Q: The target is large ribosomal subunit protein uL10 from Dictyoglomus thermophilum, and the binder is a 68-residue minibinder.

Target: MPKPEKVQKVEELYQKMLNANALIFTEFKGLSVADLTQLRGKIRPLNAEYRVVKNTLALLAIRKIYPDKDLEKFFVGPTAITYCYGDPFGVLKALVDYAKEHELLKFKGGIIEGEVYSADEVKELAKLPPKEVLLSQVVGAISAPLSSLVWSLKWPVNKLVWTLDAIAKEKEKISINQ

Starting design: SDDEMIESILRLGRRLRRAERAGASGSEIRSLQKMIQLGARYLPPDAARRFMRRFEREDREDERRQNQ

Folding the sequences together gives this model.
Amino acid sequence: MPKPEKVQKVEELYQKMLNANALIFTEFKGLSVADLTQLRGKIRPLNAEYRVVKNTLALLAIRKIYPDKDLEKFFVGPTAITYCYGDPFGVLKALVDYAKEHELLKFKGGIIEGEVYSADEVKELAKLPPKEVLLSQVVGAISAPLSSLVWSLKWPVNKLVWTLDAIAKEKEKISINQ
Amino acid sequence: SDDEMIESILRLGRRLRRAERAGASGSEIRSLQKMIQLGARYLPPDAARRFMRRFEREDREDERRQNQ
């Protein structure tokens, strides 16, 4: 029979993972408490949270969200999860910049918008510019552009179907249905 | 800025075309495609249209160079 505190911890992890746009997995072995406190301070303003996790509990939680993803590889050895609740590119840049000064922070990979990325892919994505969000622009972020939905639905095919015509037809359908 | 994001994604597109010409593995091609798709998800409609026009134009120019 699982203990109540373990069930509660798994549920807590599950809720954080469910609410996050991205989960970035890192190894933290050798980093001091001061180092981790500094890291948490750098990413908190970016609407992100850094937490050391127990691998067995984190696996139980993440499998509820992604039951058909091969994720066990990320939970070997000491693991920390960075929960990105907003723009992932700014958080990734902050983590990569931090890792340049603290080589003991190593990337394992991540899950971003439901897709799995390797450590190398995460580092490449960190080169994308962060989106600047102002208070007046929160409305824009909340009402995310319909083009991002079209990209999500259409783009799994090869790049040859990426045309202005395909985008225009999808926006035309959305306008008609509104 | 949206223009900085467009430029960054276009650089990934140029890497994708170079990887295709070099006969890169399917996994490398899919990796570049995933990253381009993710970046494009964060473009608003006007920026997405500008990006798509430039991306398609660069594809056509690349095809013409290979055929010459």

How does it sit?

A: Nothing here has been made or tested; structures and outcomes alike are computed. Binder helices 1 and 2 cover a target patch around Phe89, Leu125 and Leu128, flanked by Glu113, Glu121 and Glu124. Helices 2 and 3 also meet the target's Trp151, Trp155 and Trp162. Residues numbered above 68 are always the target's. Each step edits the baseline, the best design so far.

Q: Does Ile36Pro + Glu56Gln favour or disfavour binding?

A: It strongly disfavours predicted binding, leaving no reliable pose. Ile36 rests on target Trp155, while Glu56 has no lasting contact. Proline probably disrupts helix 2, though the edits are not separated.

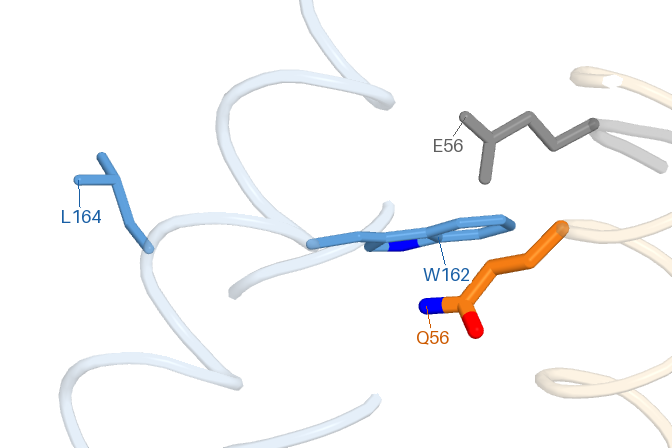
Glu56Gln near Trp162 and Leu164, with the old side chain gray, the new one orange and target residues blue. These views use one predicted model apiece and draw its polar contacts as dashes; a bond that most other predictions lack is treated as absent in the text.

Q: Does Arg21Tyr outperform the baseline?

A: No, they are predicted to perform alike. The pose moves, but neither side chain at this helix 1 position steadily touches the target. The edit is dropped.

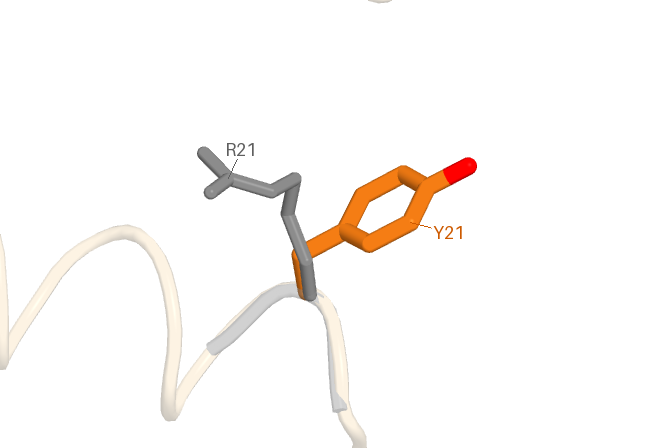
Arg21Tyr, with the old binder overlaid on the new pose and no target residue near enough to draw.

Q: What's the verdict on Gln33Asn?

A: Indifferent: no real predicted change, so the baseline stays. The pose shifts and the shorter amide loses Gln33's contact with target Trp155, suggesting that contact is dispensable.

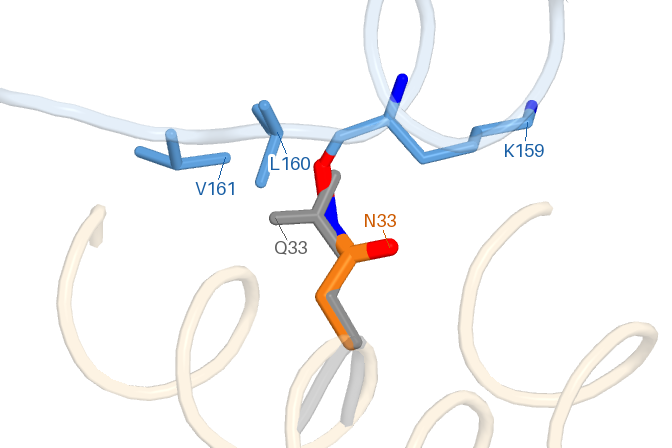
Gln33Asn near Lys159, Leu160 and Val161, with the old binder overlaid on the new pose.

Q: How does Leu16Glu + Gly39Ile + Tyr42Asn affect binding?

A: It is predicted to hurt badly, with no dependable pose. Leu16 has no steady target contact, Gly39 grazes Phe89 and Leu128, and Tyr42 lies against Pro88, Phe89 and Glu113. Crowding at 39 or losing the ring could each be responsible.

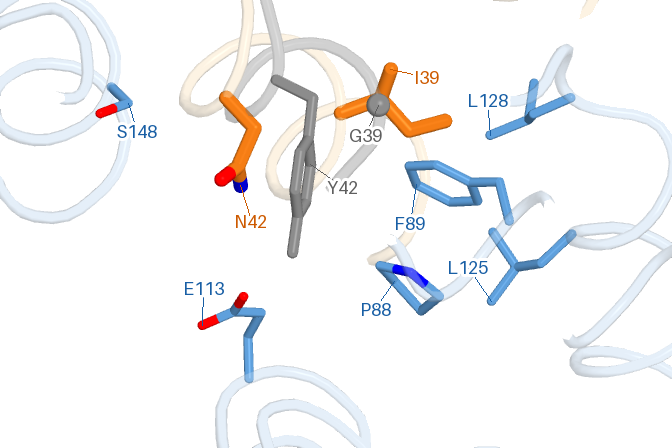
Tyr42Asn and Gly39Ile overlaid on the earlier pose, near Pro88, Phe89, Glu113 and Leu128.

Q: Does Leu38Tyr + Arg49Ser beat the baseline?

A: No, it falls far behind in the prediction and finds no convincing pose. Leu38, on helix 2, nestles among target Phe89, Ile112, Glu113 and Leu125. Tyrosine may fit poorly there, outweighing any relief from removing Arg49's positive charge near target Lys171.

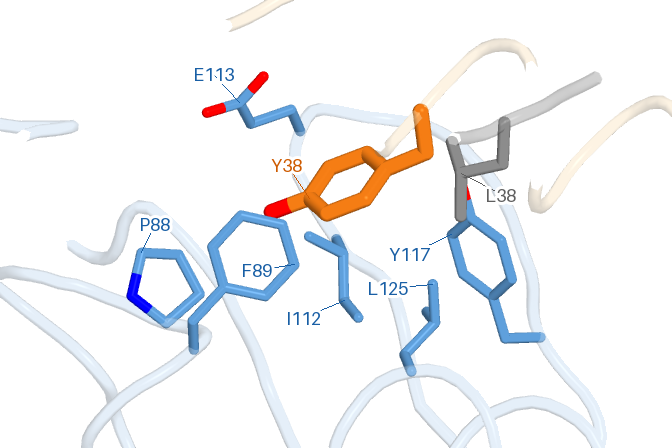
Leu38Tyr among Phe89, Ile112, Glu113 and Leu125.

Q: What's the verdict on Tyr42Leu?

A: Unfavourable: much weaker predicted binding, and no reliable pose. Tyr42 covers target Pro88 and Phe89 and hydrogen-bonds to Glu113. Leucine has neither ring nor hydroxyl, so being hydrophobic is apparently not enough.

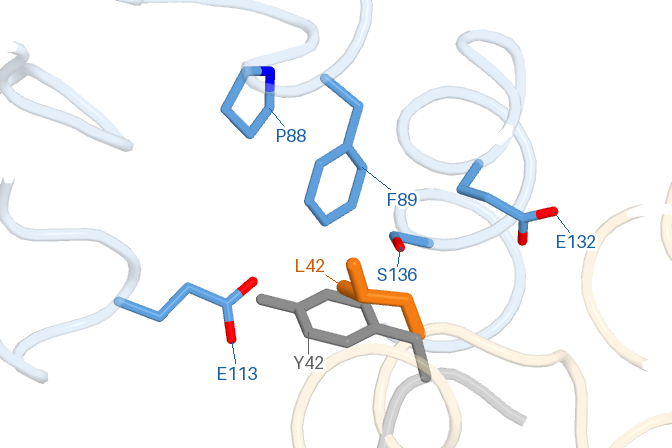
Tyr42Leu beside Pro88, Phe89 and Glu113.

Q: Does Leu38Phe help or hinder?

A: It greatly hinders modelled binding, and the pose becomes uncertain. Phenylalanine is nonpolar too, so the pocket by target Phe89, Ile112 and Leu125 seems to prefer leucine's smaller, branched shape.

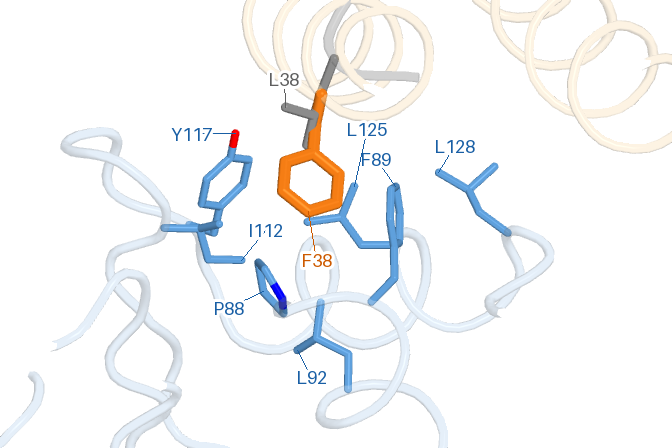
Leu38Phe among Phe89, Ile112, Tyr117 and Leu125.

Q: Does Ile36Pro + Ala40Val outperform the baseline?

A: No, it is predicted to do far worse, without a settled pose. The original residues touch target Trp155 and Trp151, respectively. Proline is again suspect, but valine also suits helices less well than alanine.

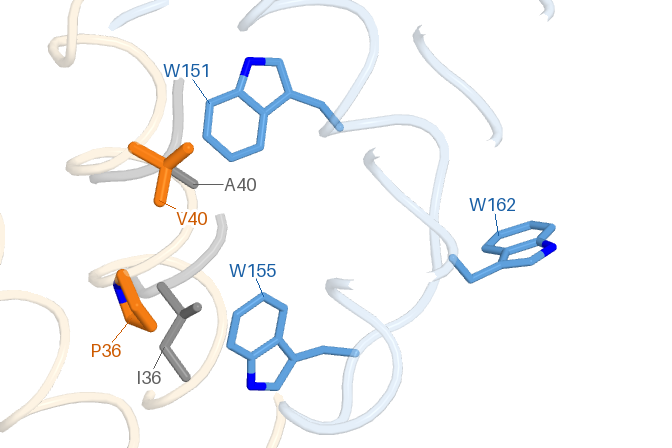
Ala40Val and Ile36Pro near Trp151, Trp155 and Trp162.

Q: What's the verdict on Leu12Trp + Asp59Lys + Glu63Ala?

A: Favourable: stronger predicted binding, making this the baseline. On helix 1, Leu12 only brushes target Leu128, whereas tryptophan spreads across Glu124, Leu125 and Leu128. The pose shifts, and binder Met35 gains contact with Glu121. On helix 3, position 59 gives up its salt bridge to Lys159, and 63 stays out of contact. The broad ring plausibly drives the gain, but it is not isolated.

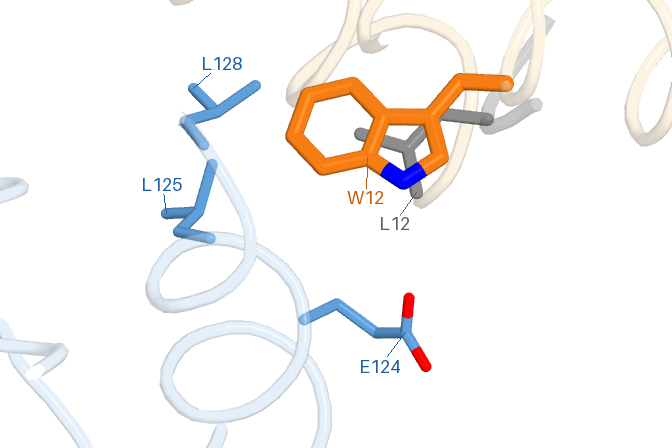
Leu12Trp against Glu124, Leu125 and Leu128.

Q: Does Ile9Leu favour or disfavour binding?

A: It favours predicted binding and is carried forward. Both residues merely graze target Leu128, and in the shifted pose binder Ser31 stops packing against Glu121. These contacts don't explain the gain.

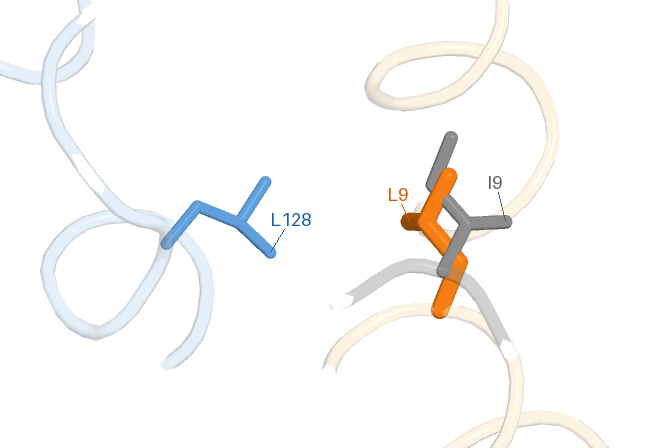
Ile9Leu beside Leu128.

Q: Does Arg41Thr + Tyr42Asp + Ala48Ile beat the baseline?

A: No, predicted binding is far poorer, with no trustworthy pose. Arg41's salt bridge and Tyr42's hydrogen bond both engage target Glu113, which aspartate would probably repel. The ring's packing goes too. Ala48 has no steady contact in this baseline.

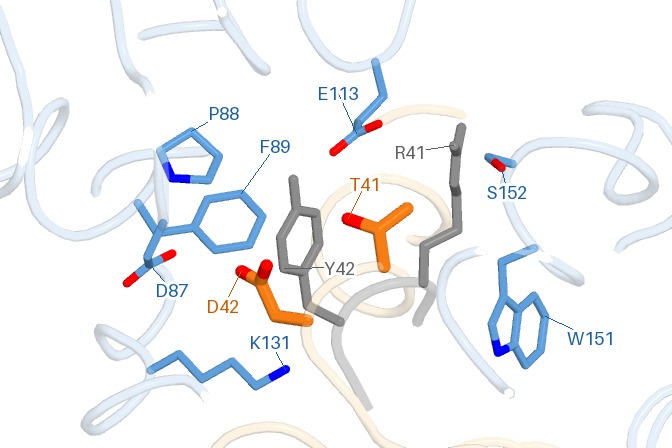
Arg41Thr and Tyr42Asp overlaid on the earlier pose, near Pro88, Phe89, Glu113 and Lys131.

Q: What's the verdict on Ile36Tyr + Arg49Tyr?

A: Unfavourable: much weaker predicted binding. Neither position holds the target before or after. The binder shifts, its Met52 meeting Val150 and its Arg41 leaving Glu113, but the cause of so large a drop is unclear.

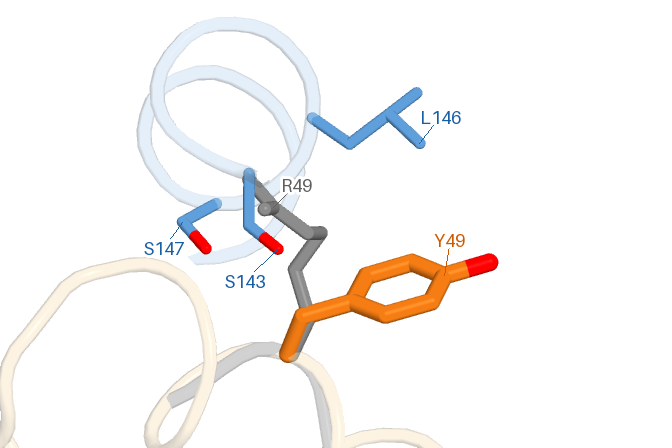
Arg49Tyr near Ser143, Leu146 and Ser147, with the old binder overlaid on the new pose.

Q: How does Ser8Gln + Arg17Thr affect binding?

A: It improves predicted binding and becomes the baseline. Ser8 skims target Leu128 and Pro129, while the longer glutamine lies against Lys127 and Leu128. Position 17 has no steady contact either way. As the pose adjusts, binder Trp12 hydrogen-bonds to Glu124 and Gln37 meets Trp151, although Arg15 nears the like-charged Lys127. Arg41 loses Glu113, so that salt bridge appears optional. Glutamine's reach may help, but neither edit is isolated.

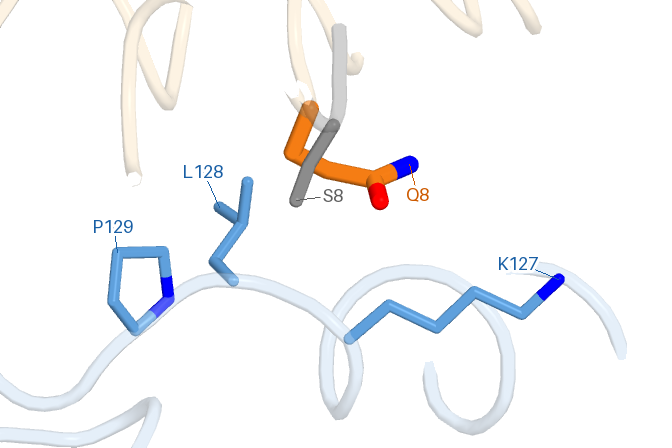
Ser8Gln beside Lys127, Leu128 and Pro129.

Q: Does Met35Arg + Phe55Tyr outperform the baseline?

A: No, it is predicted to underperform. In a shifted pose, arginine keeps Met35's packing on target Glu124 and Leu125 and adds a salt bridge to Glu124, but loses Glu121. Tyr55 loses Phe55's faint touch on Val161. A charge may be costly so close to Leu125, though either edit could be responsible.

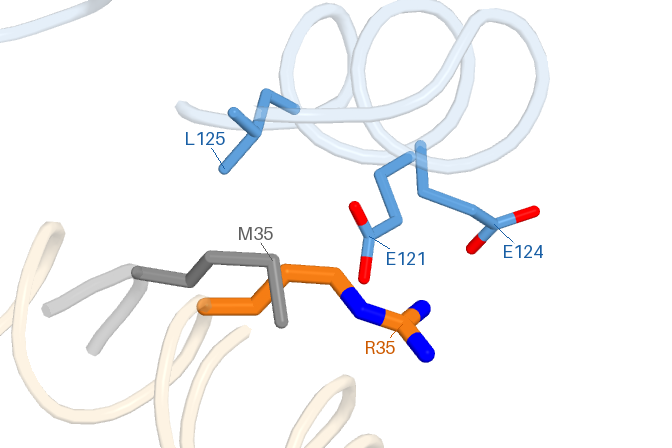
Met35Arg beside Glu121, Glu124 and Leu125.

Q: What's the verdict on Glu4Tyr + Tyr42Lys + Glu56Asn?

A: Unfavourable: far weaker predicted binding. Position 4 still touches target Pro129, and 56 loosens its hold on Val161. Lys42 keeps Phe89 and forms a salt bridge to Glu113, but loses Pro88. The binder moves, Arg41 regaining Glu113 while Asp2 loses Lys131 and Met5 loses Phe89. Charge pairing seems a poor substitute for the ring at 42, though the other edits may contribute.

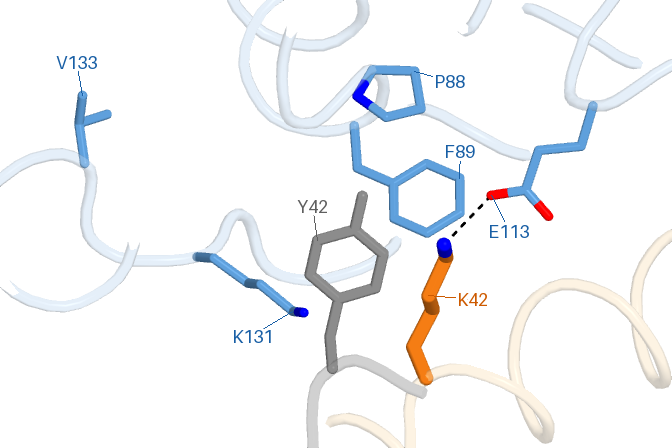
Tyr42Lys near Pro88, Phe89 and Glu113.

Q: Does Gln8Lys + Trp12Phe + Glu20Asp help or hinder?

A: It hinders predicted binding. Lys8 trades target Lys127 and Leu128 for Pro129, perhaps repelled by Lys127. Phe12, smaller and lacking the indole NH, loses Leu125 and the hydrogen bond to Glu124. Position 20 stays clear of the target. With the shift, binder Leu9 settles on Leu128 and Gln37 leaves Trp151. The blame cannot be divided.

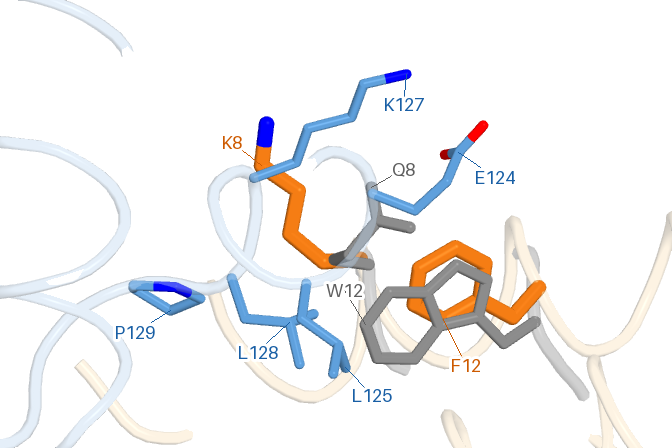
Trp12Phe and Gln8Lys near Glu124, Leu125, Lys127, Leu128 and Pro129.

Q: Does Ser31Thr + Phe51Trp beat the baseline?

A: No, it is predicted to be much worse. Thr31 keeps the hydrogen bond to target Glu121 and adds packing there, while neither ring at 51 steadily touches the target. The pose changes, parting binder Met35 from Glu121 and Gln37 from Trp151. Added bulk may displace the helices, but the contacts leave the cause open.

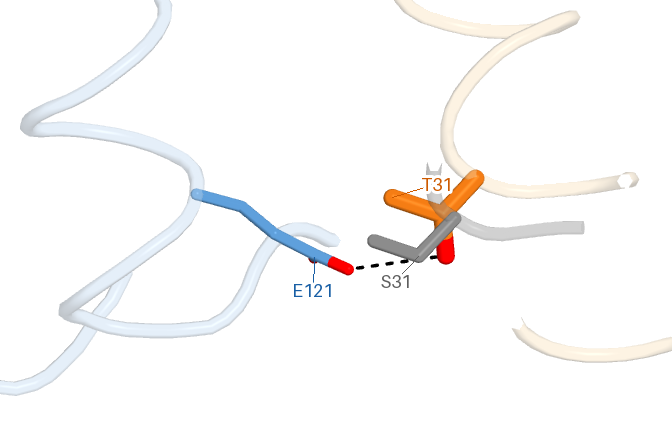
Ser31Thr beside Glu121.

Q: What's the verdict on Leu38Tyr alone?

A: Unfavourable: much weaker predicted binding. In a shifted pose, tyrosine keeps target Phe89, Ile112 and Glu113, reaches Leu128 and hydrogen-bonds to Glu113, but loses Tyr117 and Leu125. As with phenylalanine, the ring probably fits the pocket poorly.

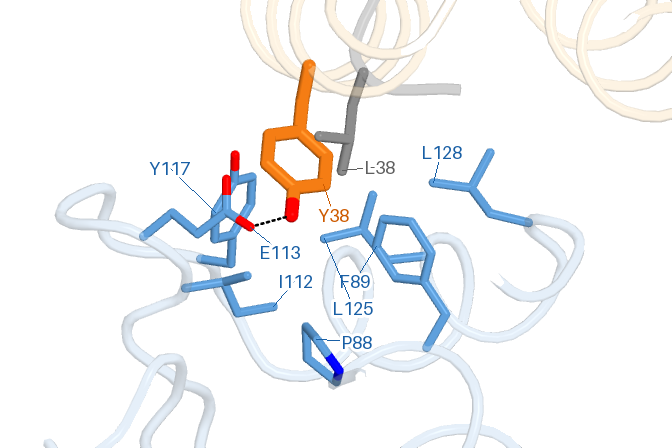
Leu38Tyr among Phe89, Ile112, Glu113, Tyr117, Leu125 and Leu128.

Q: Which design is best overall?

A: The one carrying Ser8Gln + Ile9Leu + Leu12Trp + Arg17Thr + Asp59Lys + Glu63Ala. It is predicted to bind far better than the start, with a confidently modelled interface.

Final design: SDDEMIEQLLRWGRRLTRAERAGASGSEIRSLQKMIQLGARYLPPDAARRFMRRFEREKREDARRQNQ

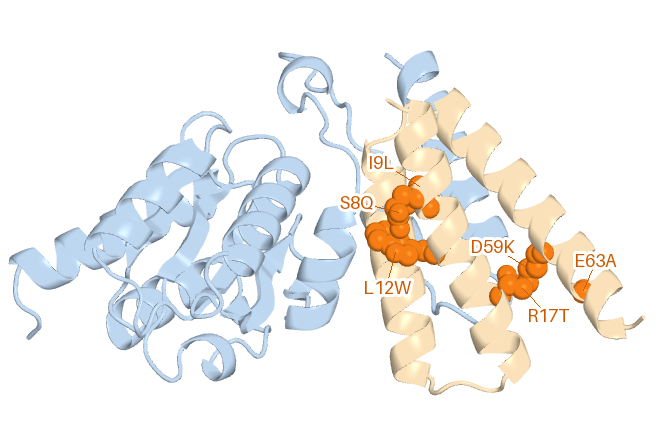
The final complex, with the target pale blue, the binder pale orange and the changed side chains as orange spheres.

Q: What does this target want from a binder?

A: The predictions favour helices 1 and 2 fitted closely over the target's Phe89, Leu125 and Leu128, with little reliance on helix 3. The clearest preferences are branched leucine at binder position 38 and tyrosine at 42, offering its ring to Pro88 and Phe89 and its hydroxyl to Glu113. Leucine is also preferred to isoleucine at 9.

Combined edits support, less directly, a broad, hydrogen-bonding tryptophan at 12, neutral glutamine at 8 and methionine at 35. Met5 adds nonpolar packing, while Arg15, Ser31 and Lys34 pair with the target's acidic Glu124 and Glu121.

The predictions argue against aromatic rings at 38, replacing Tyr42 and, probably, proline within helix 2. A new salt bridge or hydrogen bond is not expected to pay when it costs close packing.